Designing a minibinder against Pcc1

The target was transcription factor Pcc1 from Candidatus Woesearchaeota archaeon.

Target sequence: MNYELDLKVFGDSKKLFECFQPEILKGDRAAVDLKQKDKYLLLKIKAKDSIALRAMMNSISKLLTVYEKIGKIS

Starting binder sequence: MNDIEELFDEKVIKKLHKEAIDKYEDELDDLDSEEEKEKAKDILKNLSISELKIIGKTFIKRNGGKFSSKEEFEELFLISLIKFVFEVIKDQ

Here is the predicted structure of the unmutated complex.
């Protein structure tokens, strides 16, 4: 089965795009395309099977968690 | 002087990661409990190259992504790693 998912990350889309660009594109059996929009970063995710989808979503979630934790540092 | 992306090269990041482990091992020993010391060291040692890049990029870009020298960049990167580790421990 083929899976497609669009994830919107609201915030400073230029900063998000610059921080995530090279990291997201390293999927094995999945692909992520980043689109910088005015108010959010759009992650367009495609995966060939559910195992690849889960792995990609876990990676994205982990990196977003890191990004959020750095944002909490004052 | 527009070489921040060159500084986030994998070889450079791995070198700085190792320096952070070696340099801050003594500073992590100043934590109040042995359990927190071991957690901090484990978190720092197990950061992936992708996590290291996100930590450094996000922290440095908070201040406009400006630094005056390679030495300042390296210090900011090392600071970002320690601050991230303490934030993780604080949330646990």
């Amino acid at each position: 089965m083929n899976y497609e998912l669009d994830l919107k990350v609201f915030g400073d889309s230029k900063k998000l795009f610059e921080c995530f660009q090279p990291e997201i594109l390293k999927g094995d059996r999945a692909a992520v395309d980043l689109k910088q929009k005015d108010k959010y970063l759009l992650l367009k995710i495609k995966a060939k099977d559910s195992i690849a989808l889960r792995a990609m979503m876990n990676s994205i979630s982990k990196l977003l968690t890191v990004y959020e934790k750095i944002g909490k540092i004052s | 002087m527009n070489d921040i992306e060159e500084l986030f090269d994998e070889k450079v990041i791995k070198k700085l990661h190792k320096e952070a482990i070696d340099k801050y091992e003594d500073e992590l020993d100043d934590l109040d409990s042995e359990e927190e010391k071991e957690k901090a060291k484990d978190i720092l040692k197990n950061l992936s190259i992708s996590e290291l890049k996100i930590i450094g990029k996000t922290f440095i870009k908070r201040n406009g992504g400006k630094f005056s020298s390679k030495e300042e960049f390296e210090e900011l990167f090392l600071i970002s790693l320690i601050k991230f580790v303490f934030e993780v421990i604080k949330d646990q």

All structures and binding changes were computational predictions rather than measurements.

In trial 1, the binder took on I54->M, F59->Y and K61->L, and its predicted engagement with the target was enhanced. M54 kept target F20, L63 and V66 while trading Y67 for C19, and Y59 settled against target I70, which phenylalanine had only grazed. L61 gave up a salt bridge to target E18 and lay against K15. Better nonpolar packing may have outweighed the lost charge pair. All three mutations were kept.

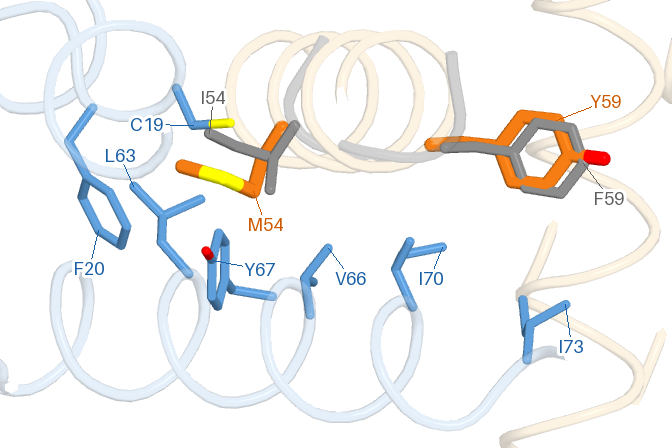
I54->M and F59->Y near target C19, F20 and I70, with old side chains gray, new ones orange and target residues blue. Dashes in these pictures mark polar contacts in a single prediction; the text counts only contacts that most of the models share.

In trial 2, the predicted effect of S50->N and L61->Y was weaker binding. N50 hydrogen-bonded to the backbone of target I24, where serine had made little contact, and Y61 added a hydrogen bond to target E18. These bonds may not have repaid the cost of taking polar groups out of water. Both mutations were dropped.

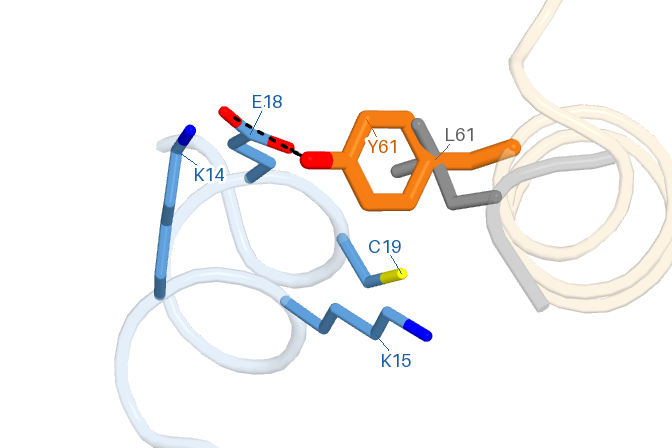
L61->Y near target K15 and E18.

Trial 3's K57->R and E87->Q were predicted to be favorable for binding, and were carried forward. Lysine had touched only target C19, whereas the longer arginine also reached P22 and formed a salt bridge with E23. Q87 retained target K69 and K72 and added I73. The new charge pair was a plausible cause, though neither mutation was tested alone.

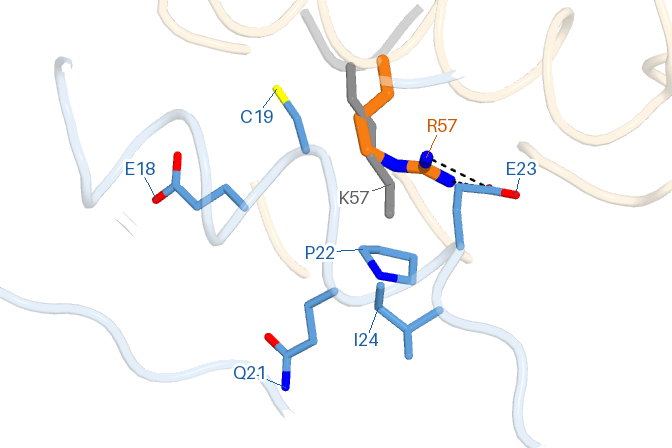
K57->R near target C19, P22 and E23.

As for F8->L and T58->L in trial 4, the binder was expected to bind about as well as before. Binder position 8 had no lasting target contact either way, and L58 met the same target residues as threonine: C19, Y67 and I70. Neither mutation was kept.

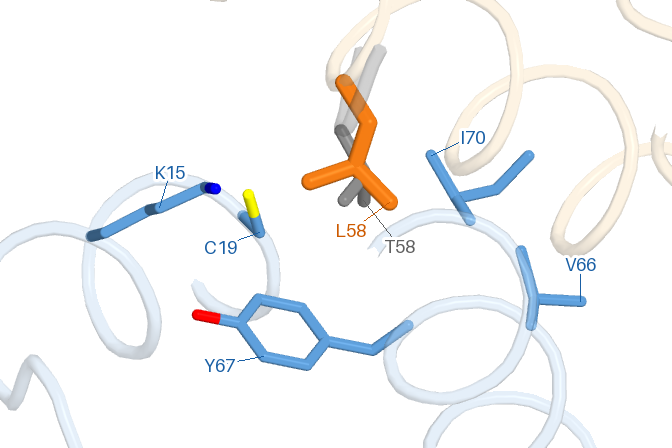
T58->L near target C19, Y67 and I70.

In trial 5's S50->A and D91->R variant, modelled binding was weaker than in the best design so far. Binder position 50 remained peripheral, but R91 lost the salt bridges that aspartate had made with target K69 and K72. A positive charge beside these lysines was the likelier problem, and the pair was discarded.

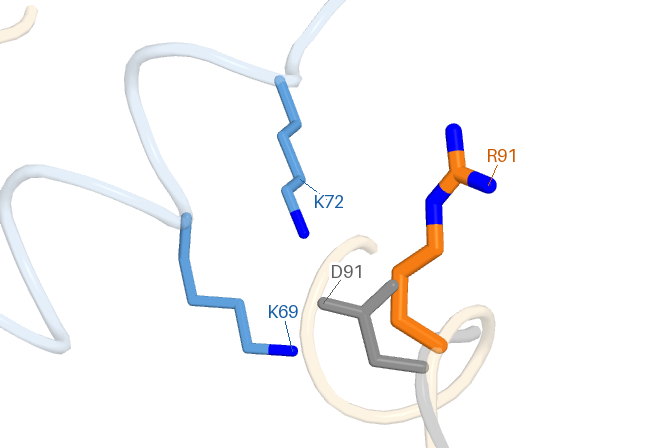
D91->R near target K69 and K72.

When the binder took on Y59->L and S80->A in trial 6, its predicted engagement was greatly impaired. Tyrosine had rested on target I70 and I73, while leucine made no lasting contact and A80 only skimmed those residues. Losing the ring probably left this hydrophobic patch poorly covered. The variant was set aside.

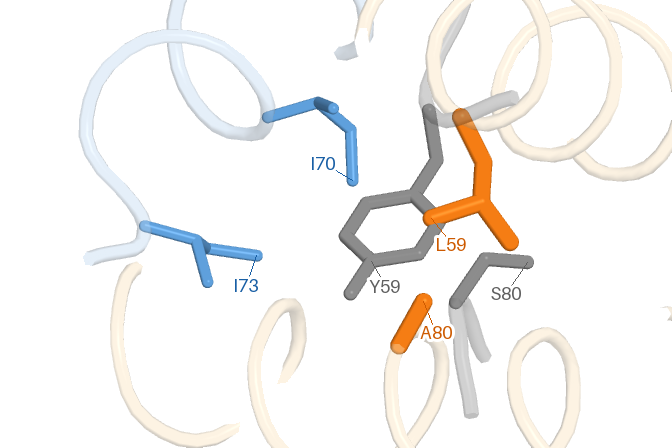
Y59->L and S80->A near target I70 and I73.

In trial 7, the expected effect of I55->F, Y59->V and Q87->K was much weaker binding, and none was retained. The binder could not be placed reliably, so there were no new contacts to interpret. Crowding at target V66, loss of the ring on target I70 and repulsion from target K69 and K72 were all possible.

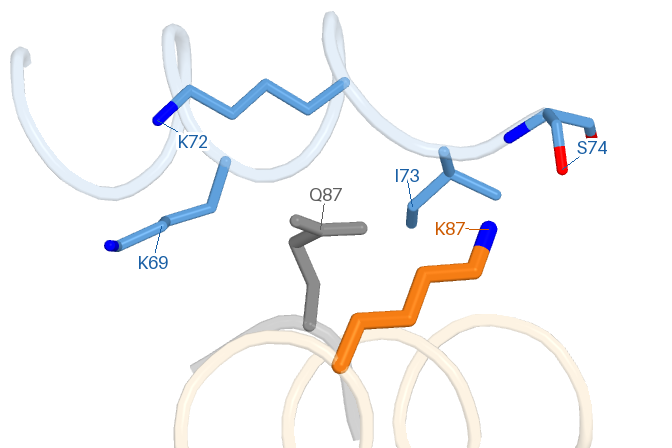
Q87->K laid onto the earlier design's pose, near target K69 and K72.

Trial 8's E51->Q and R57->S were predicted to be highly unfavorable for binding, and were dropped. Binder E51 had lain against target K62 and V66, and binder R57 had paired with target E23. The variant's binding position was uncertain, so lost charge complementarity was only an inference.

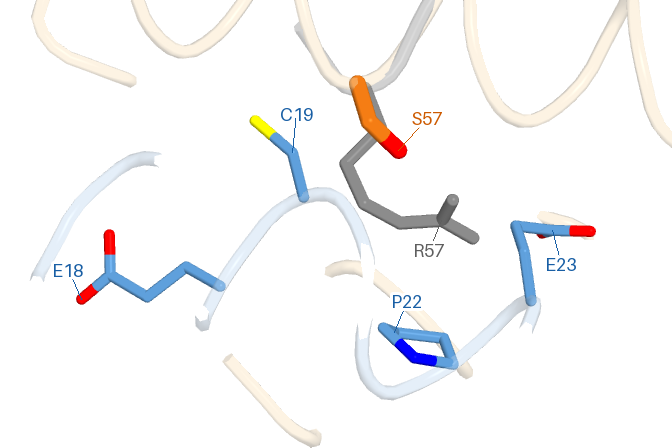
R57->S laid onto the earlier design's pose, near target C19, P22 and E23.

With I55->M and L61->V in trial 9, the binder ended up with worse predicted binding. M55 added target I70 to its V66 contact, and V61 shifted from target E18 to K15 and C19. Elsewhere, binder R62 lost its hydrogen bond to the backbone of target I73, and packing on target P22 and E23 loosened, perhaps outweighing the gains. Neither mutation stayed.

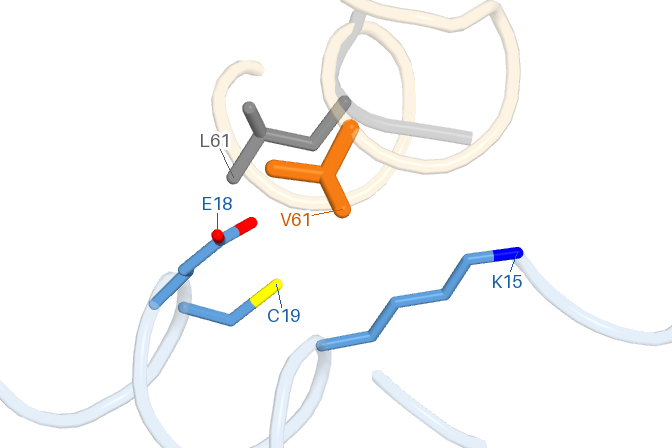
L61->V near target K15, E18 and C19.

In trial 10's T58->A and R62->K variant, computed binding was stronger than in the best design so far. A58 let go of target C19 but held Y67 and I70. Arginine had hydrogen-bonded to the target backbone at I70 and I73; lysine bonded at G71 and I73 and lay against both isoleucines. It may have fitted this helix end better, although the alanine could also have helped. Both were carried forward.

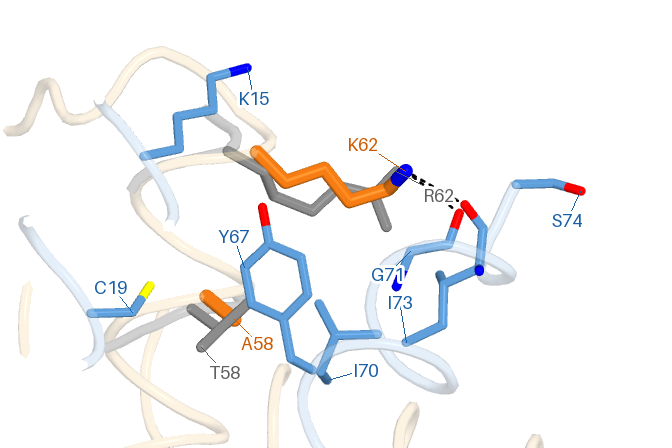
R62->K and T58->A near target Y67, I70, G71 and I73.

When the binder took on S50->F and E51->W in trial 11, its expected engagement was severely impaired. F50 exchanged serine's hydrogen bond to target E23 for contact with target K62 and L63, while W51 kept target V66 and also met target K62. The binder's own K62 lost its bond to target G71, suggesting that the bulky rings had shifted the helix. Both were rejected.

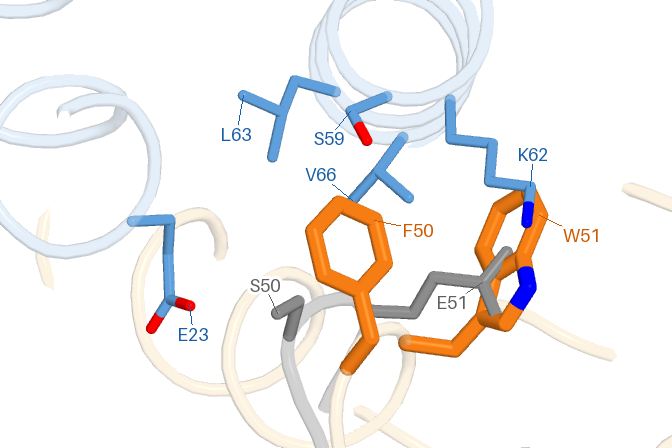
E51->W and S50->F near target E23, K62, L63 and V66.

In trial 12, the modelled effect of K62->I and F84->W was far weaker binding. Binder I62 touched target Y67 but could not supply lysine's hydrogen bonds to the target backbone. W84 met target V66, K69 and I70 just as phenylalanine had, making the lost bonds the more visible explanation. The pair was not kept.

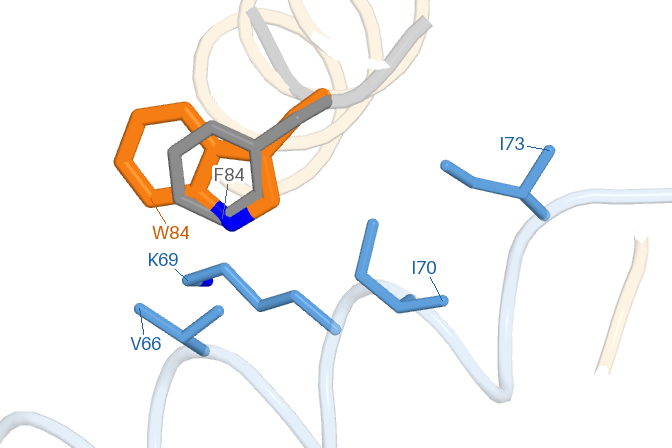
F84->W near target V66, K69 and I70.

Trial 13's K53->M and Q87->P were computed to be unfavorable for binding, and were discarded. M53 still touched target E23, but P87 lost glutamine's contacts with target K69, K72 and I73. Binder V88 and D91 also lost interactions with target K69, as might happen if proline distorted their helix.

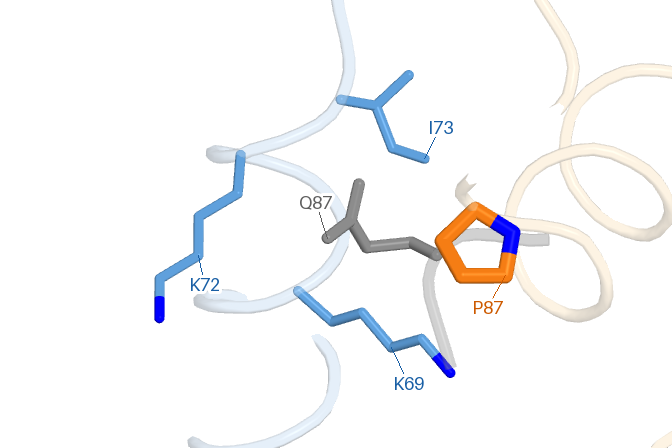
Q87->P near target K69, K72 and I73.

As for N2->I, A58->I and I60->V in trial 14, the binder was predicted to bind much worse. Binder positions 2 and 60 had no persistent target contact, and I58 met target Y67 and I70 as alanine had. Binder R57 lost target C19, and binder K62 lost target I70. The branched isoleucine may have displaced them, but size alone was a poor explanation, since leucine had been tolerated there. All three were dropped.

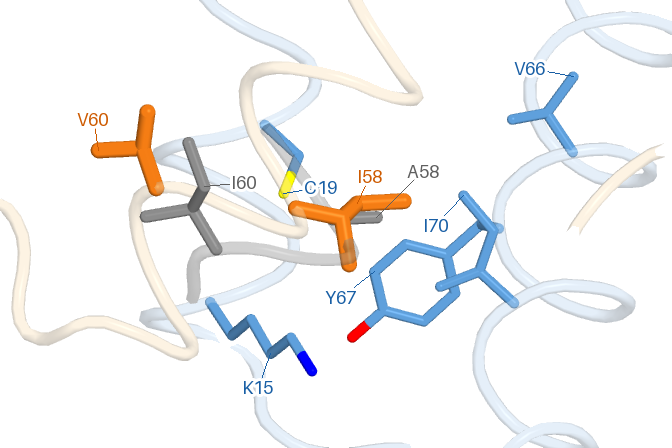
A58->I and I60->V, shown with target C19, Y67 and I70.

In trial 15's R57->Y and Y59->L variant, modelled binding was far weaker than in the best design so far. Y57 covered the same residues as arginine but replaced the salt bridge to target E23 with a hydrogen bond, and L59 scarcely reached target I70. Either loss could have mattered, and neither mutation was kept.

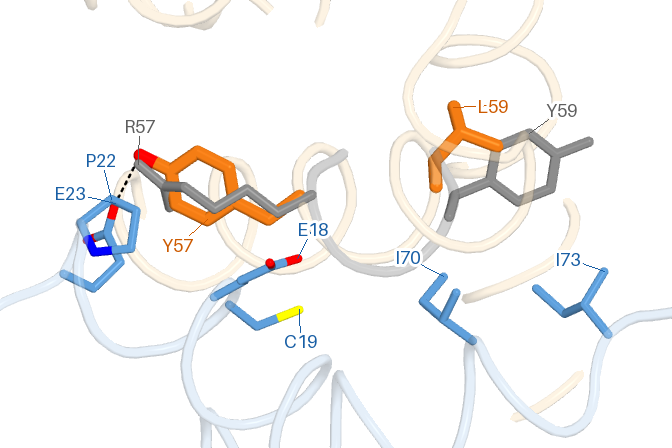
R57->Y and Y59->L near target P22, E23 and I70.

When the binder took on K62->E, V88->R and D91->Y in trial 16, its predicted engagement fell sharply. E62 paired with target K15 but gave up the backbone bonds at target G71 and I73. R88 put a positive charge against target K69, while Y91 lost the salt bridges to target K69 and K72. Each could have contributed, and all were discarded.

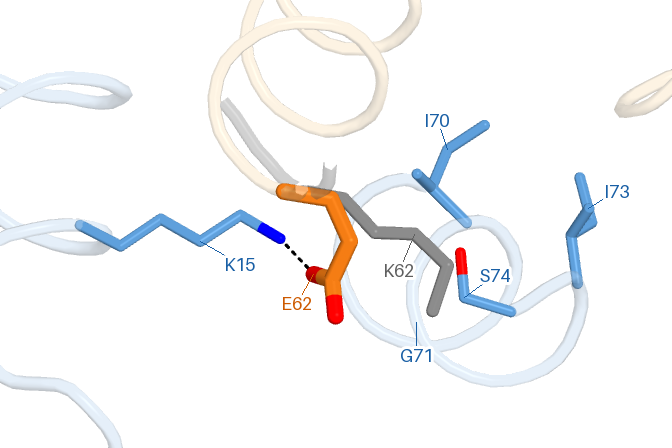
K62->E near target K15, G71 and I73.

In trial 17, the predicted effect of G56->A and S80->G was stronger binding, and both were kept. Neither position had held a lasting target contact, and afterward G80 merely brushed target I70. Binder L61 and D91 gained packing on target K15 and K69, respectively, but other contacts were lost. The contacts did not explain the result; alanine's preference for helices or altered internal packing may have helped.

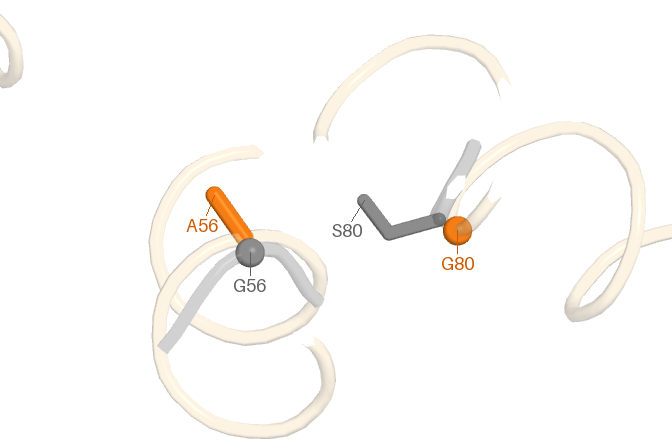
S80->G and G56->A, with no target residue close enough to be drawn.

Trial 18's K53->R and Q87->A were predicted to be roughly neutral for binding. R53 added a salt bridge to its contact with target E23, while A87 largely withdrew from target K69 and K72, and binder D91 lost its bridge to target K72. Gains and losses may have cancelled, and the pair was not adopted.

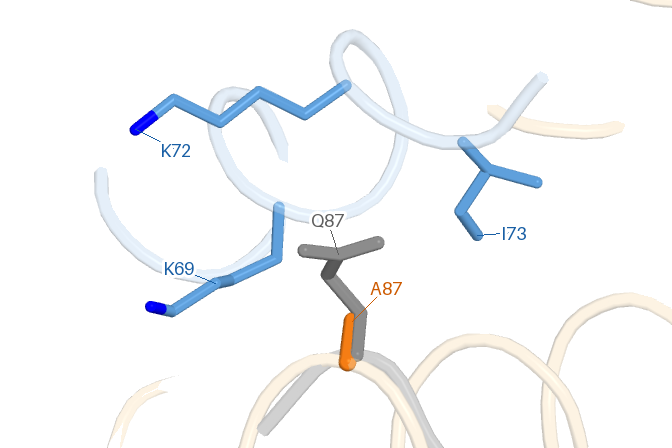
Q87->A near target K69, K72 and I73.

The best design overall came from trial 17, with far better predicted binding than the start and a confidently modelled interface. It carried I54->M, G56->A, K57->R, T58->A, F59->Y, K61->L, R62->K, S80->G and E87->Q.

Final binder sequence: MNDIEELFDEKVIKKLHKEAIDKYEDELDDLDSEEEKEKAKDILKNLSISELKMIARAYILKNGGKFSSKEEFEELFLIGLIKFVFQVIKDQ

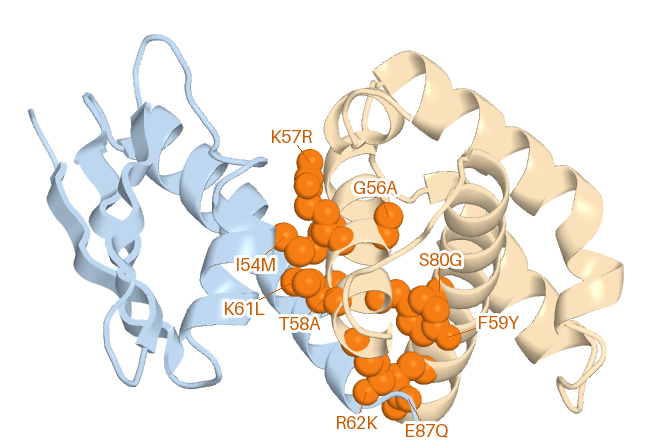
The final complex, with the target pale blue, the binder pale orange and side chains that differ from the start as orange spheres.

The predictions favored a binder whose fourth and fifth helices covered the target's hydrophobic surface at C19, F20, L63, V66 and I70, using M54, I55, a small A58, and aromatic Y59 and F84. Around that patch, they favored binder R57 paired with target E23, binder K62 donating hydrogen bonds to the target backbone at G71 and I73, and an acidic binder D91 facing target K69 and K72. Binder A56, L61, G80 and Q87 also came with predicted gains, though mutations were always tested in groups and individual credit remained uncertain. The predictions disfavored variants with an aliphatic residue at binder position 59, bulky rings at 50 and 51, isoleucine at 58, proline at 87, or lost or reversed charges at 57, 62 and 91.